The starting design was a 117-residue nanobody (VHH) directed against a cytoplasmic protein from Pseudomonadota, possibly a single domain of it, and it could not be placed on that target with confidence. All structures and binding changes described here came from computational assessment of predicted interfaces, not from measurement.

Target sequence: MNAYRLVISRHGRLLGQFDSETPWAGDAIRDLLQRLPECDGYRTELFIAREERRLLESGPGGLKVLGREPLFQPLPITALLSGTAPEEPLA

Starting design: QLQLVESGGGLVQAGGSLRLSCTASGSTSQIGWFRQGPGKEREFVAYIYWDSGTAYYADSVKGRFTISRDNAKNTLYLQMNSLKSEDTAVYYCAAAYTSGHRLKAVWGKGTRVTVSS

Predicted complex (target, then binder):
Amino acid sequence: MNAYRLVISRHGRLLGQFDSETPWAGDAIRDLLQRLPECDGYRTELFIAREERRLLESGPGGLKVLGREPLFQPLPITALLSGTAPEEPLA
Amino acid sequence: QLQLVESGGGLVQAGGSLRLSCTASGSTSQIGWFRQGPGKEREFVAYIYWDSGTAYYADSVKGRFTISRDNAKNTLYLQMNSLKSEDTAVYYCAAAYTSGHRLKAVWGKGTRVTVSS
């Protein structure tokens, strides 16, 4: 399941971030974006993690997973507004 | 409604360079490039925030592609250097903008780039 991160600043100050892995994360982020307009000084940066890095340890019993780290990449909000794919009407 | 018109696509040999342009009919907040190669899903290439010029790139194009804007001409550019056959795709300009209370997306028609060996 994809992890989403929306980083929120206002007037050049970091306010925080919204992280979600729920099936409704896309809808939640679209809703938040509507409520954080640039004309009110908001800046948002959207990221997605489709993969994770695993921290591994080699030992006599084989490999152990020490931890997991999401690999966030930039995601333009246009990709989220287009949903999973842009749809053309079929007549 | 906001309109985007791409240009600058064409045929180029591997290792070559090409510059794409996208002219917008109005203001945007975030604008960038996507591409769709043969048999592939559309993928993000690069985008900028129009006001600040802060730019982001997909890992596959970092160091080879540069996105920029000309505010006076309301035009977005994608400079593509060190082109590879994997860069062959239809390139789309796409923007996010607000109309009323809704954040919306608009897409251009696309411009074809073919990189030959």

Residues are numbered sequentially along each chain, not by an antibody scheme. Each variant was compared with the template, the best design at that point.

With Y47S+Y49W, the binder was predicted to hold the target more loosely. One binder tyrosine shrank to serine and the other grew to tryptophan, but neither design had a reliable pose to explain the result.

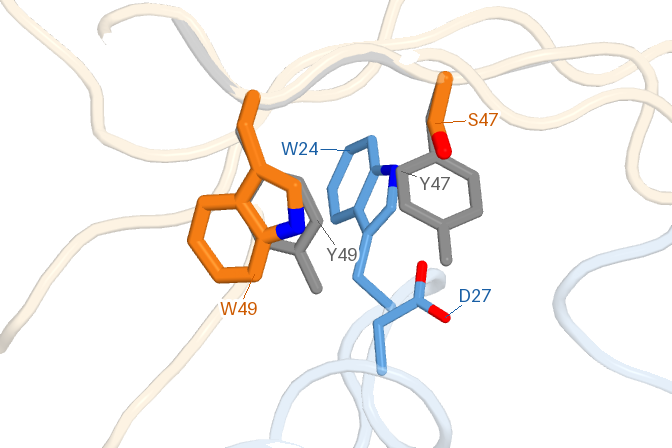
Y47S+Y49W near target Trp24 and Asp27, with the old binder laid onto the new pose, old side chains in gray, new ones in orange and target residues in blue. Throughout, dashed lines are the polar contacts of just the one model drawn; the description keeps to bonds found in a majority of the models.

As a result of Q30E+H101G, predicted affinity decreased. The pair added a negative charge and removed an imidazole ring. The binder's placement remained uncertain, and the two effects could not be separated.

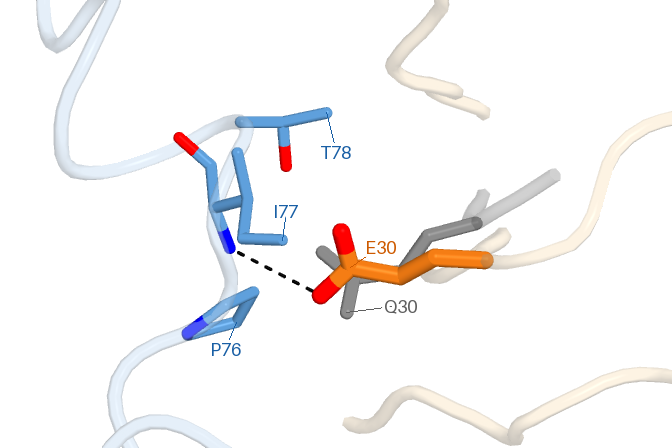
Q30E beside target Pro76, Ile77 and Thr78.

When edited by R102S+A105L, the binder was expected to bind less strongly. It lost a positive charge and gained hydrophobic bulk, without settling into a pose from which contacts could be read.

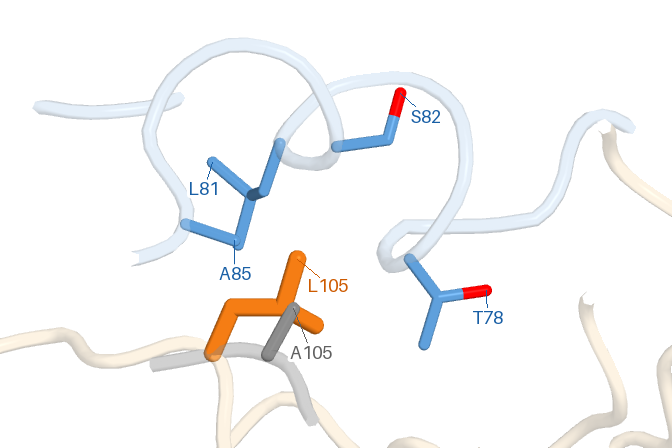
A105L with target Thr78, Leu81, Ser82 and Ala85.

Q30W was a setback for modelled binding. An indole in place of the binder's polar amide left the interface undefined, and the starting design remained the template.

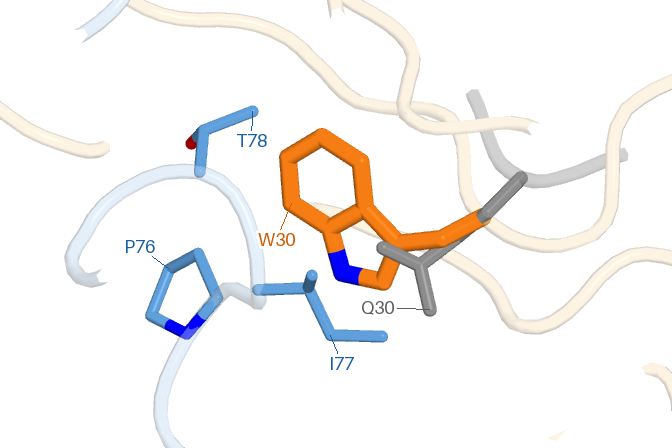
Q30W near target Pro76, Ile77 and Thr78.

In the case of Y47M, computed affinity fell. A flexible thioether replaced the binder's aromatic ring and hydroxyl, again with no dependable contacts to interpret.

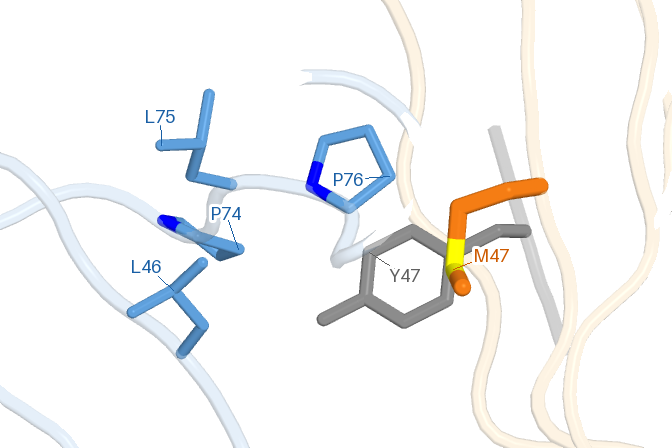
Y47M with target Leu46, Pro74, Leu75 and Pro76.

With T98W, the binder was predicted to bind far more tightly. A well-defined pose emerged, in which binder Trp98 lay against target Gln34 and Pro37, where a helix gives way to a loop. The broad indole probably supplied an anchoring surface that threonine was too small to offer. This variant became the template.

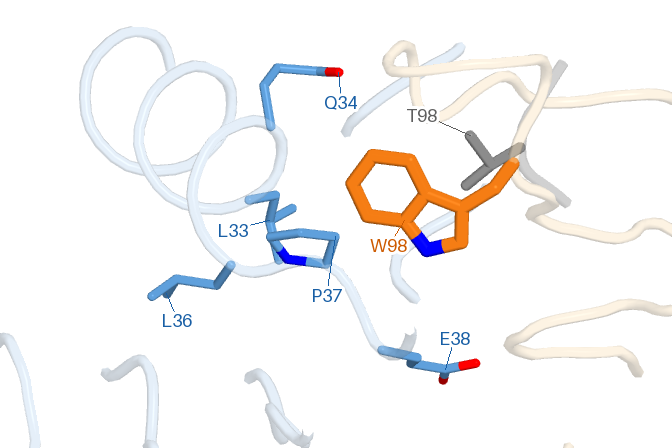
T98W among target Leu33, Gln34, Leu36, Pro37 and Glu38.

Following D51L, predicted affinity decreased. Binder Asp51 had formed a salt bridge with target Arg43, although it lay near the like charge of target Glu38. Leucine kept only the packing against Arg43, and several other contacts shifted. Losing the charge pairing with no polar substitute apparently cost more than relieving the repulsion returned.

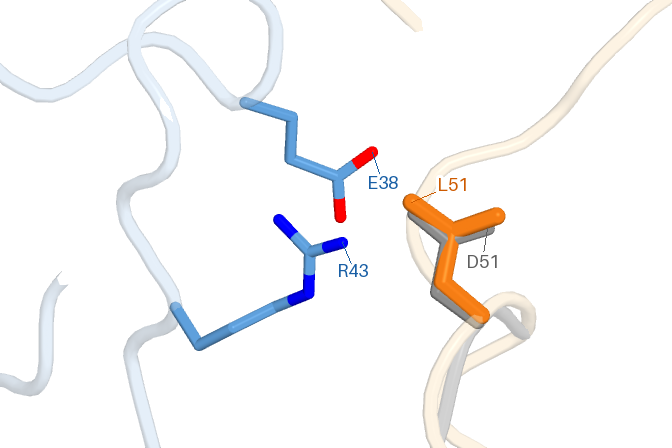
D51L with target Glu38 and Arg43.

Edited by Y47H+A94V, the binder was expected to bind much less strongly. Binder Tyr47 had rested on the target loop of Pro74, Leu75 and Pro76 and hydrogen-bonded to the Leu75 backbone, while binder Ala94 touched target Thr78. The variant could no longer be placed reliably. Histidine's shorter reach, crowding by valine, or both may have been responsible.

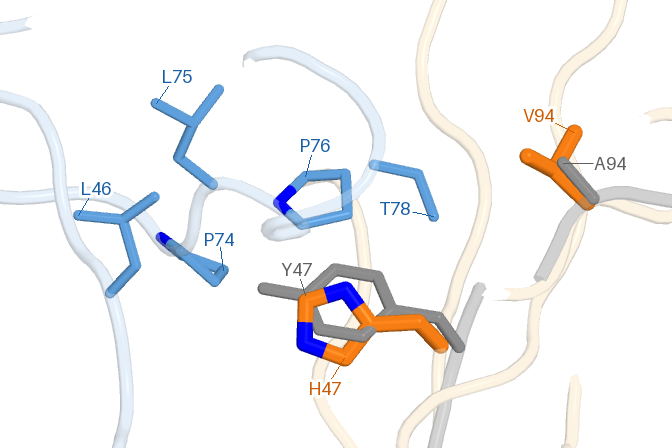
Y47H+A94V near target Pro74, Leu75, Pro76 and Thr78.

Q30I+L103H was a large loss for modelled binding, and the pose became uncertain. Binder Gln30 had hydrogen-bonded to the backbone of target Ile77 and Thr78, which an isoleucine side chain cannot do. Binder Leu103 had nestled against target Leu33 and Leu81, a nonpolar patch likely to suit histidine poorly. Either mismatch could have contributed.

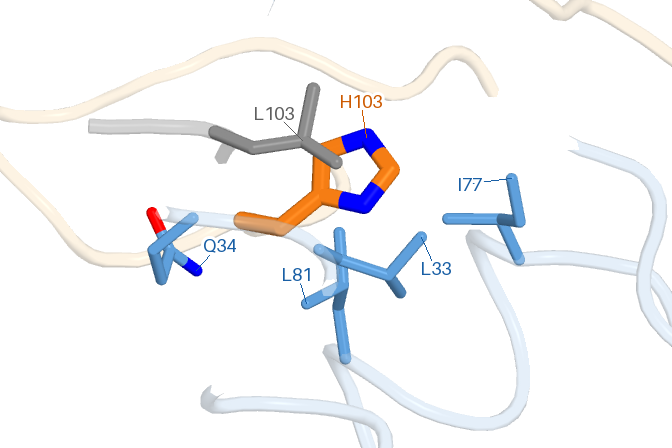
L103H with target Leu33, Gln34, Ile77 and Leu81, the variant laid onto the earlier design's pose.

In the case of S29F, computed affinity stayed about the same. Binder Ser29 had hydrogen-bonded to target Glu38, whereas phenylalanine packed against target Glu38 and Ile77. The added surface seemingly offset the lost bond, and the template was kept.

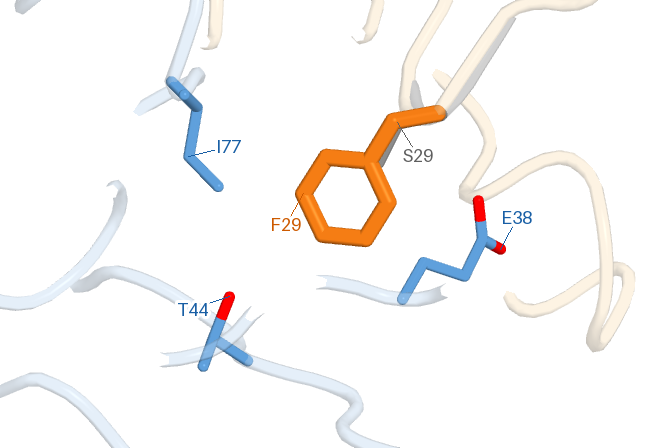
S29F beside target Glu38, Thr44 and Ile77.

With S29F+H101F, the binder was predicted to bind far more loosely. Since S29F alone was neutral, this implicated H101F, at least in that combination. Binder residue 101 only grazed target Gln34 before and after, so its own contacts did not explain the drop. Elsewhere, binder Asp51 lost its salt bridge to target Arg43, and binder Tyr56 its packing against target Glu45.

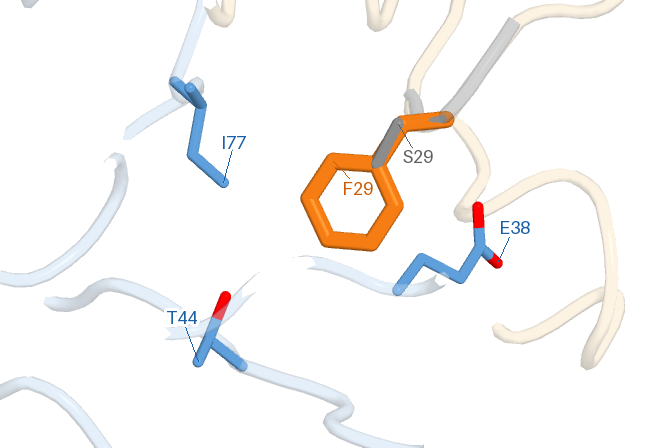
S29F, from the S29F+H101F variant, with target Glu38, Thr44 and Ile77.

As a result of Y47P, predicted affinity decreased sharply, and no trustworthy pose remained. Proline lacks both the aromatic ring that covered target Pro74 to Pro76 and the hydroxyl available to the Leu75 backbone, and it may also have distorted the binder's strand. Together with the earlier replacements, this suggested a preference for tyrosine here.

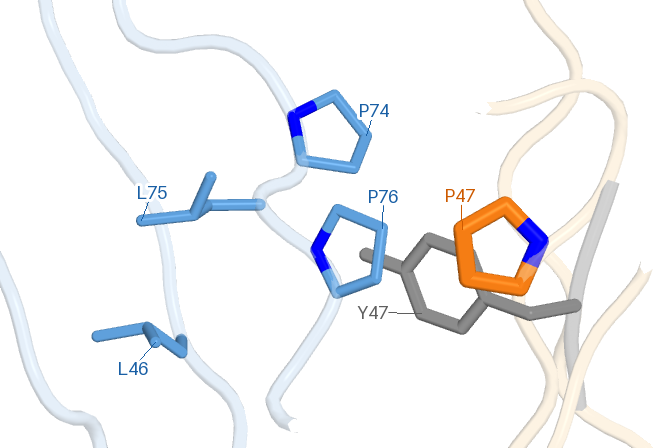
Y47P near target Leu46, Pro74, Leu75 and Pro76, the variant laid onto the earlier design's pose.

When edited by S29Y+S52D, the binder was expected to bind more strongly. Binder Tyr29 packed against target Glu38 and Ile77, as phenylalanine had, but also hydrogen-bonded to the side chain and backbone of target Thr44. Binder Asp52 formed a salt bridge with target Arg43, where serine had merely packed. These polar gains plausibly outweighed the hydrogen bonds lost elsewhere to the target backbone, although neither edit was tested alone. Both were carried forward.

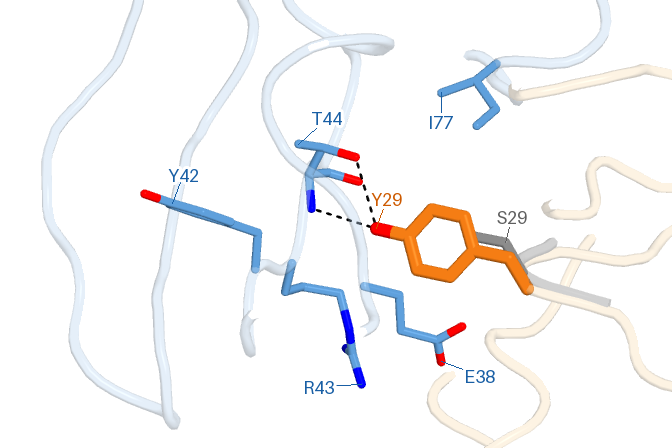
S29Y with target Glu38, Tyr42, Arg43, Thr44 and Ile77.

A96T counted against modelled binding. Binder Ala96 had touched target Ile77, and threonine reached target Thr78 as well. The added contact did not account for the decline, though a branched, polar side chain may have fitted poorly so close to the helix.

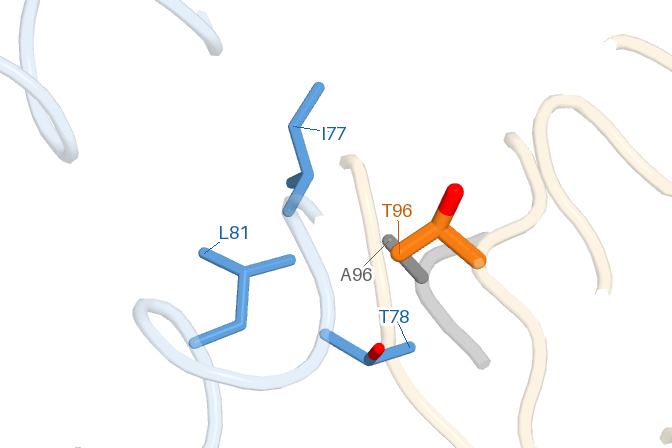
A96T beside target Ile77, Thr78 and Leu81.

In the case of Q30E+Y49N, computed affinity fell steeply. Binder Glu30 kept the contacts of glutamine and added hydrogen bonds to target Thr78. Binder Tyr49, however, had lain across target Arg43 and Glu45 and bonded to the Thr44 backbone, whereas asparagine offered only a hydrogen bond to Glu45. Binder Tyr56 also came away from target Phe47. Reduced aromatic cover of this strand was the likelier cause.

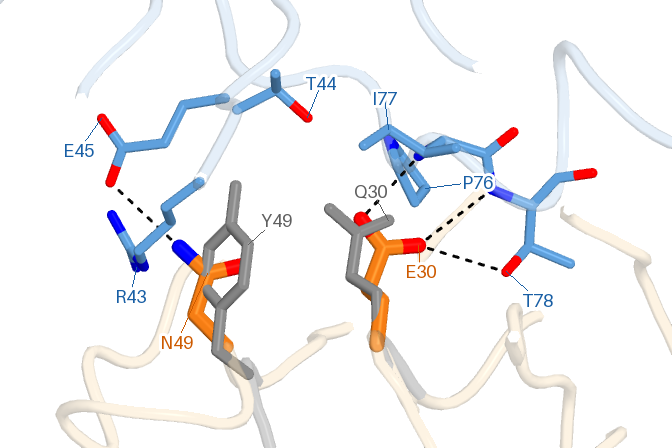
Q30E+Y49N with target Arg43 to Glu45 and Pro76 to Thr78.

With Q30E+D51N, the binder was predicted to bind more tightly. Binder Glu30 retained glutamine's bond to the backbone of target Ile77 and again engaged the backbone and side chain of Thr78. These residues begin a helix, where exposed backbone amides generally suit a carboxylate. Binder Asn51 gave up the salt bridge to target Arg43 but replaced the repulsion with target Glu38 by a hydrogen bond. Unlike in the D51L variant, binder Asp52 was present to pair with Arg43, which may have made the exchange affordable. Both edits entered the template, with their separate shares unresolved.

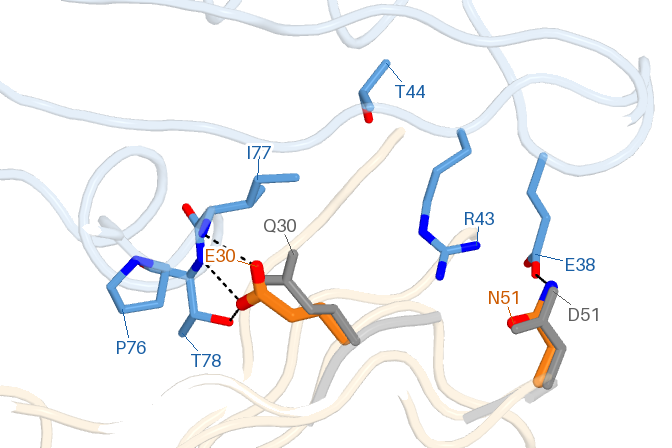
Q30E+D51N with target Glu38, Arg43, Pro76, Ile77 and Thr78.

Following Y29N+D52N, predicted affinity decreased greatly. Binder Asn29 lost the tyrosine's hydrogen bonds to target Thr44 and scarcely reached target Glu38 and Ile77. Binder Asn52 only brushed target Arg43, leaving it without a salt bridge. The loss of reach and the loss of charge may both have mattered.

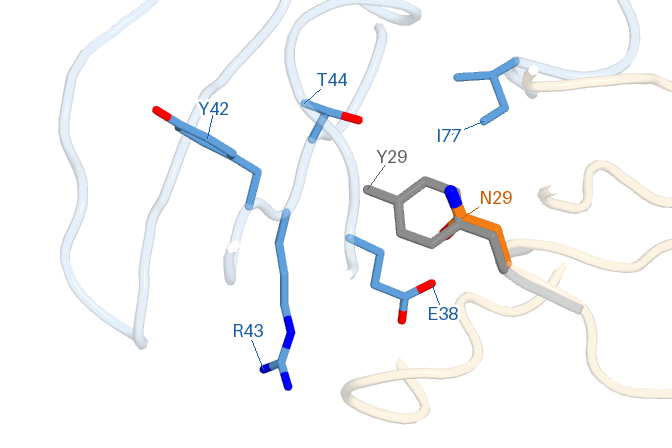
Y29N near target Glu38, Arg43, Thr44 and Ile77.

Edited by W98Y+K104T, the binder was expected to bind about as strongly as the template. Binder Tyr98 kept the contact with target Pro37, traded target Gln34 for Glu38, and hydrogen-bonded to the backbone of target Leu33. Binder residue 104 made only glancing contact with target Leu81 in either form. Another large aromatic thus appeared tolerable at position 98, but the edits were not adopted.

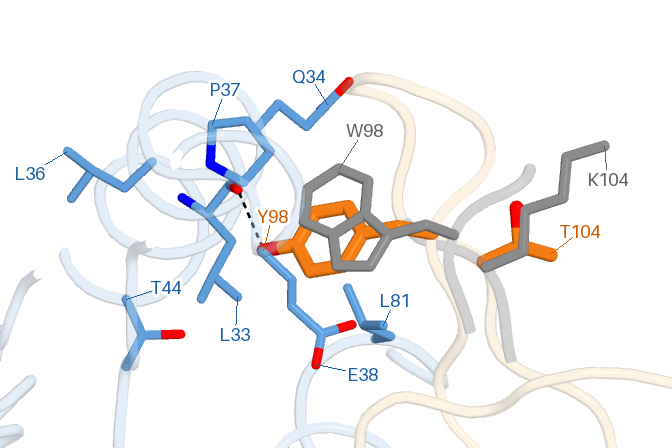
W98Y+K104T with target Leu33, Gln34, Pro37, Glu38 and Leu81.

The best design of the series carried S29Y+Q30E+D51N+S52D+T98W. It ranked far above the start in predicted binding and had a confidently modelled interface.

Final design: QLQLVESGGGLVQAGGSLRLSCTASGSTYEIGWFRQGPGKEREFVAYIYWNDGTAYYADSVKGRFTISRDNAKNTLYLQMNSLKSEDTAVYYCAAAYWSGHRLKAVWGKGTRVTVSS

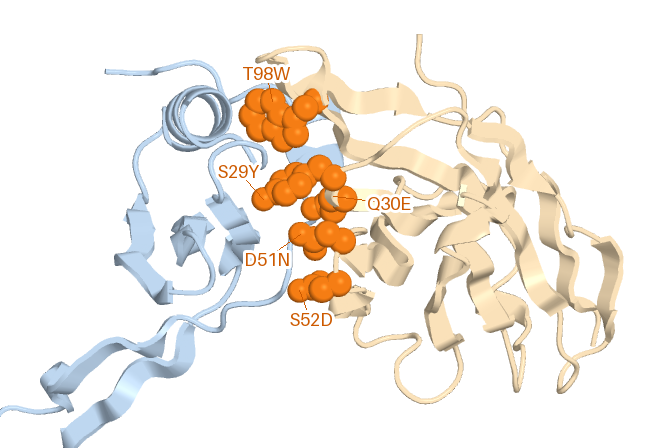
The whole final complex, with the target in pale blue, the binder in pale orange and the side chains that differ from the start as orange spheres.

Overall, the predictions favored a large aromatic at binder position 98 against target Pro37, with tryptophan giving the only gain traceable to a single edit. They also favored binder tyrosines that combined packing with hydrogen bonding: Tyr29 at target Glu38 and Thr44, Tyr47 on the target's Pro74 to Pro76 loop, and Tyr49 along its Arg43 to Glu45 strand. The preferred polar arrangement, reached through paired edits, placed binder Glu30 at the start of the target's Ile77 helix, neutral Asn51 beside target Glu38, and acidic Asp52 against target Arg43. Binder Leu103 provided nonpolar cover for target Leu33 and Leu81, while binder Phe34, Phe44, Tyr56 and Trp107 contributed contacts but were never varied.

The predictions disfavored variants that replaced those tyrosines with smaller residues, left target Arg43 without an acidic partner, or put threonine in place of binder Ala96. Changes to binder Ala94, His101, Arg102, Leu103 and Ala105 also accompanied weaker predicted binding, though each was seen only alongside another edit.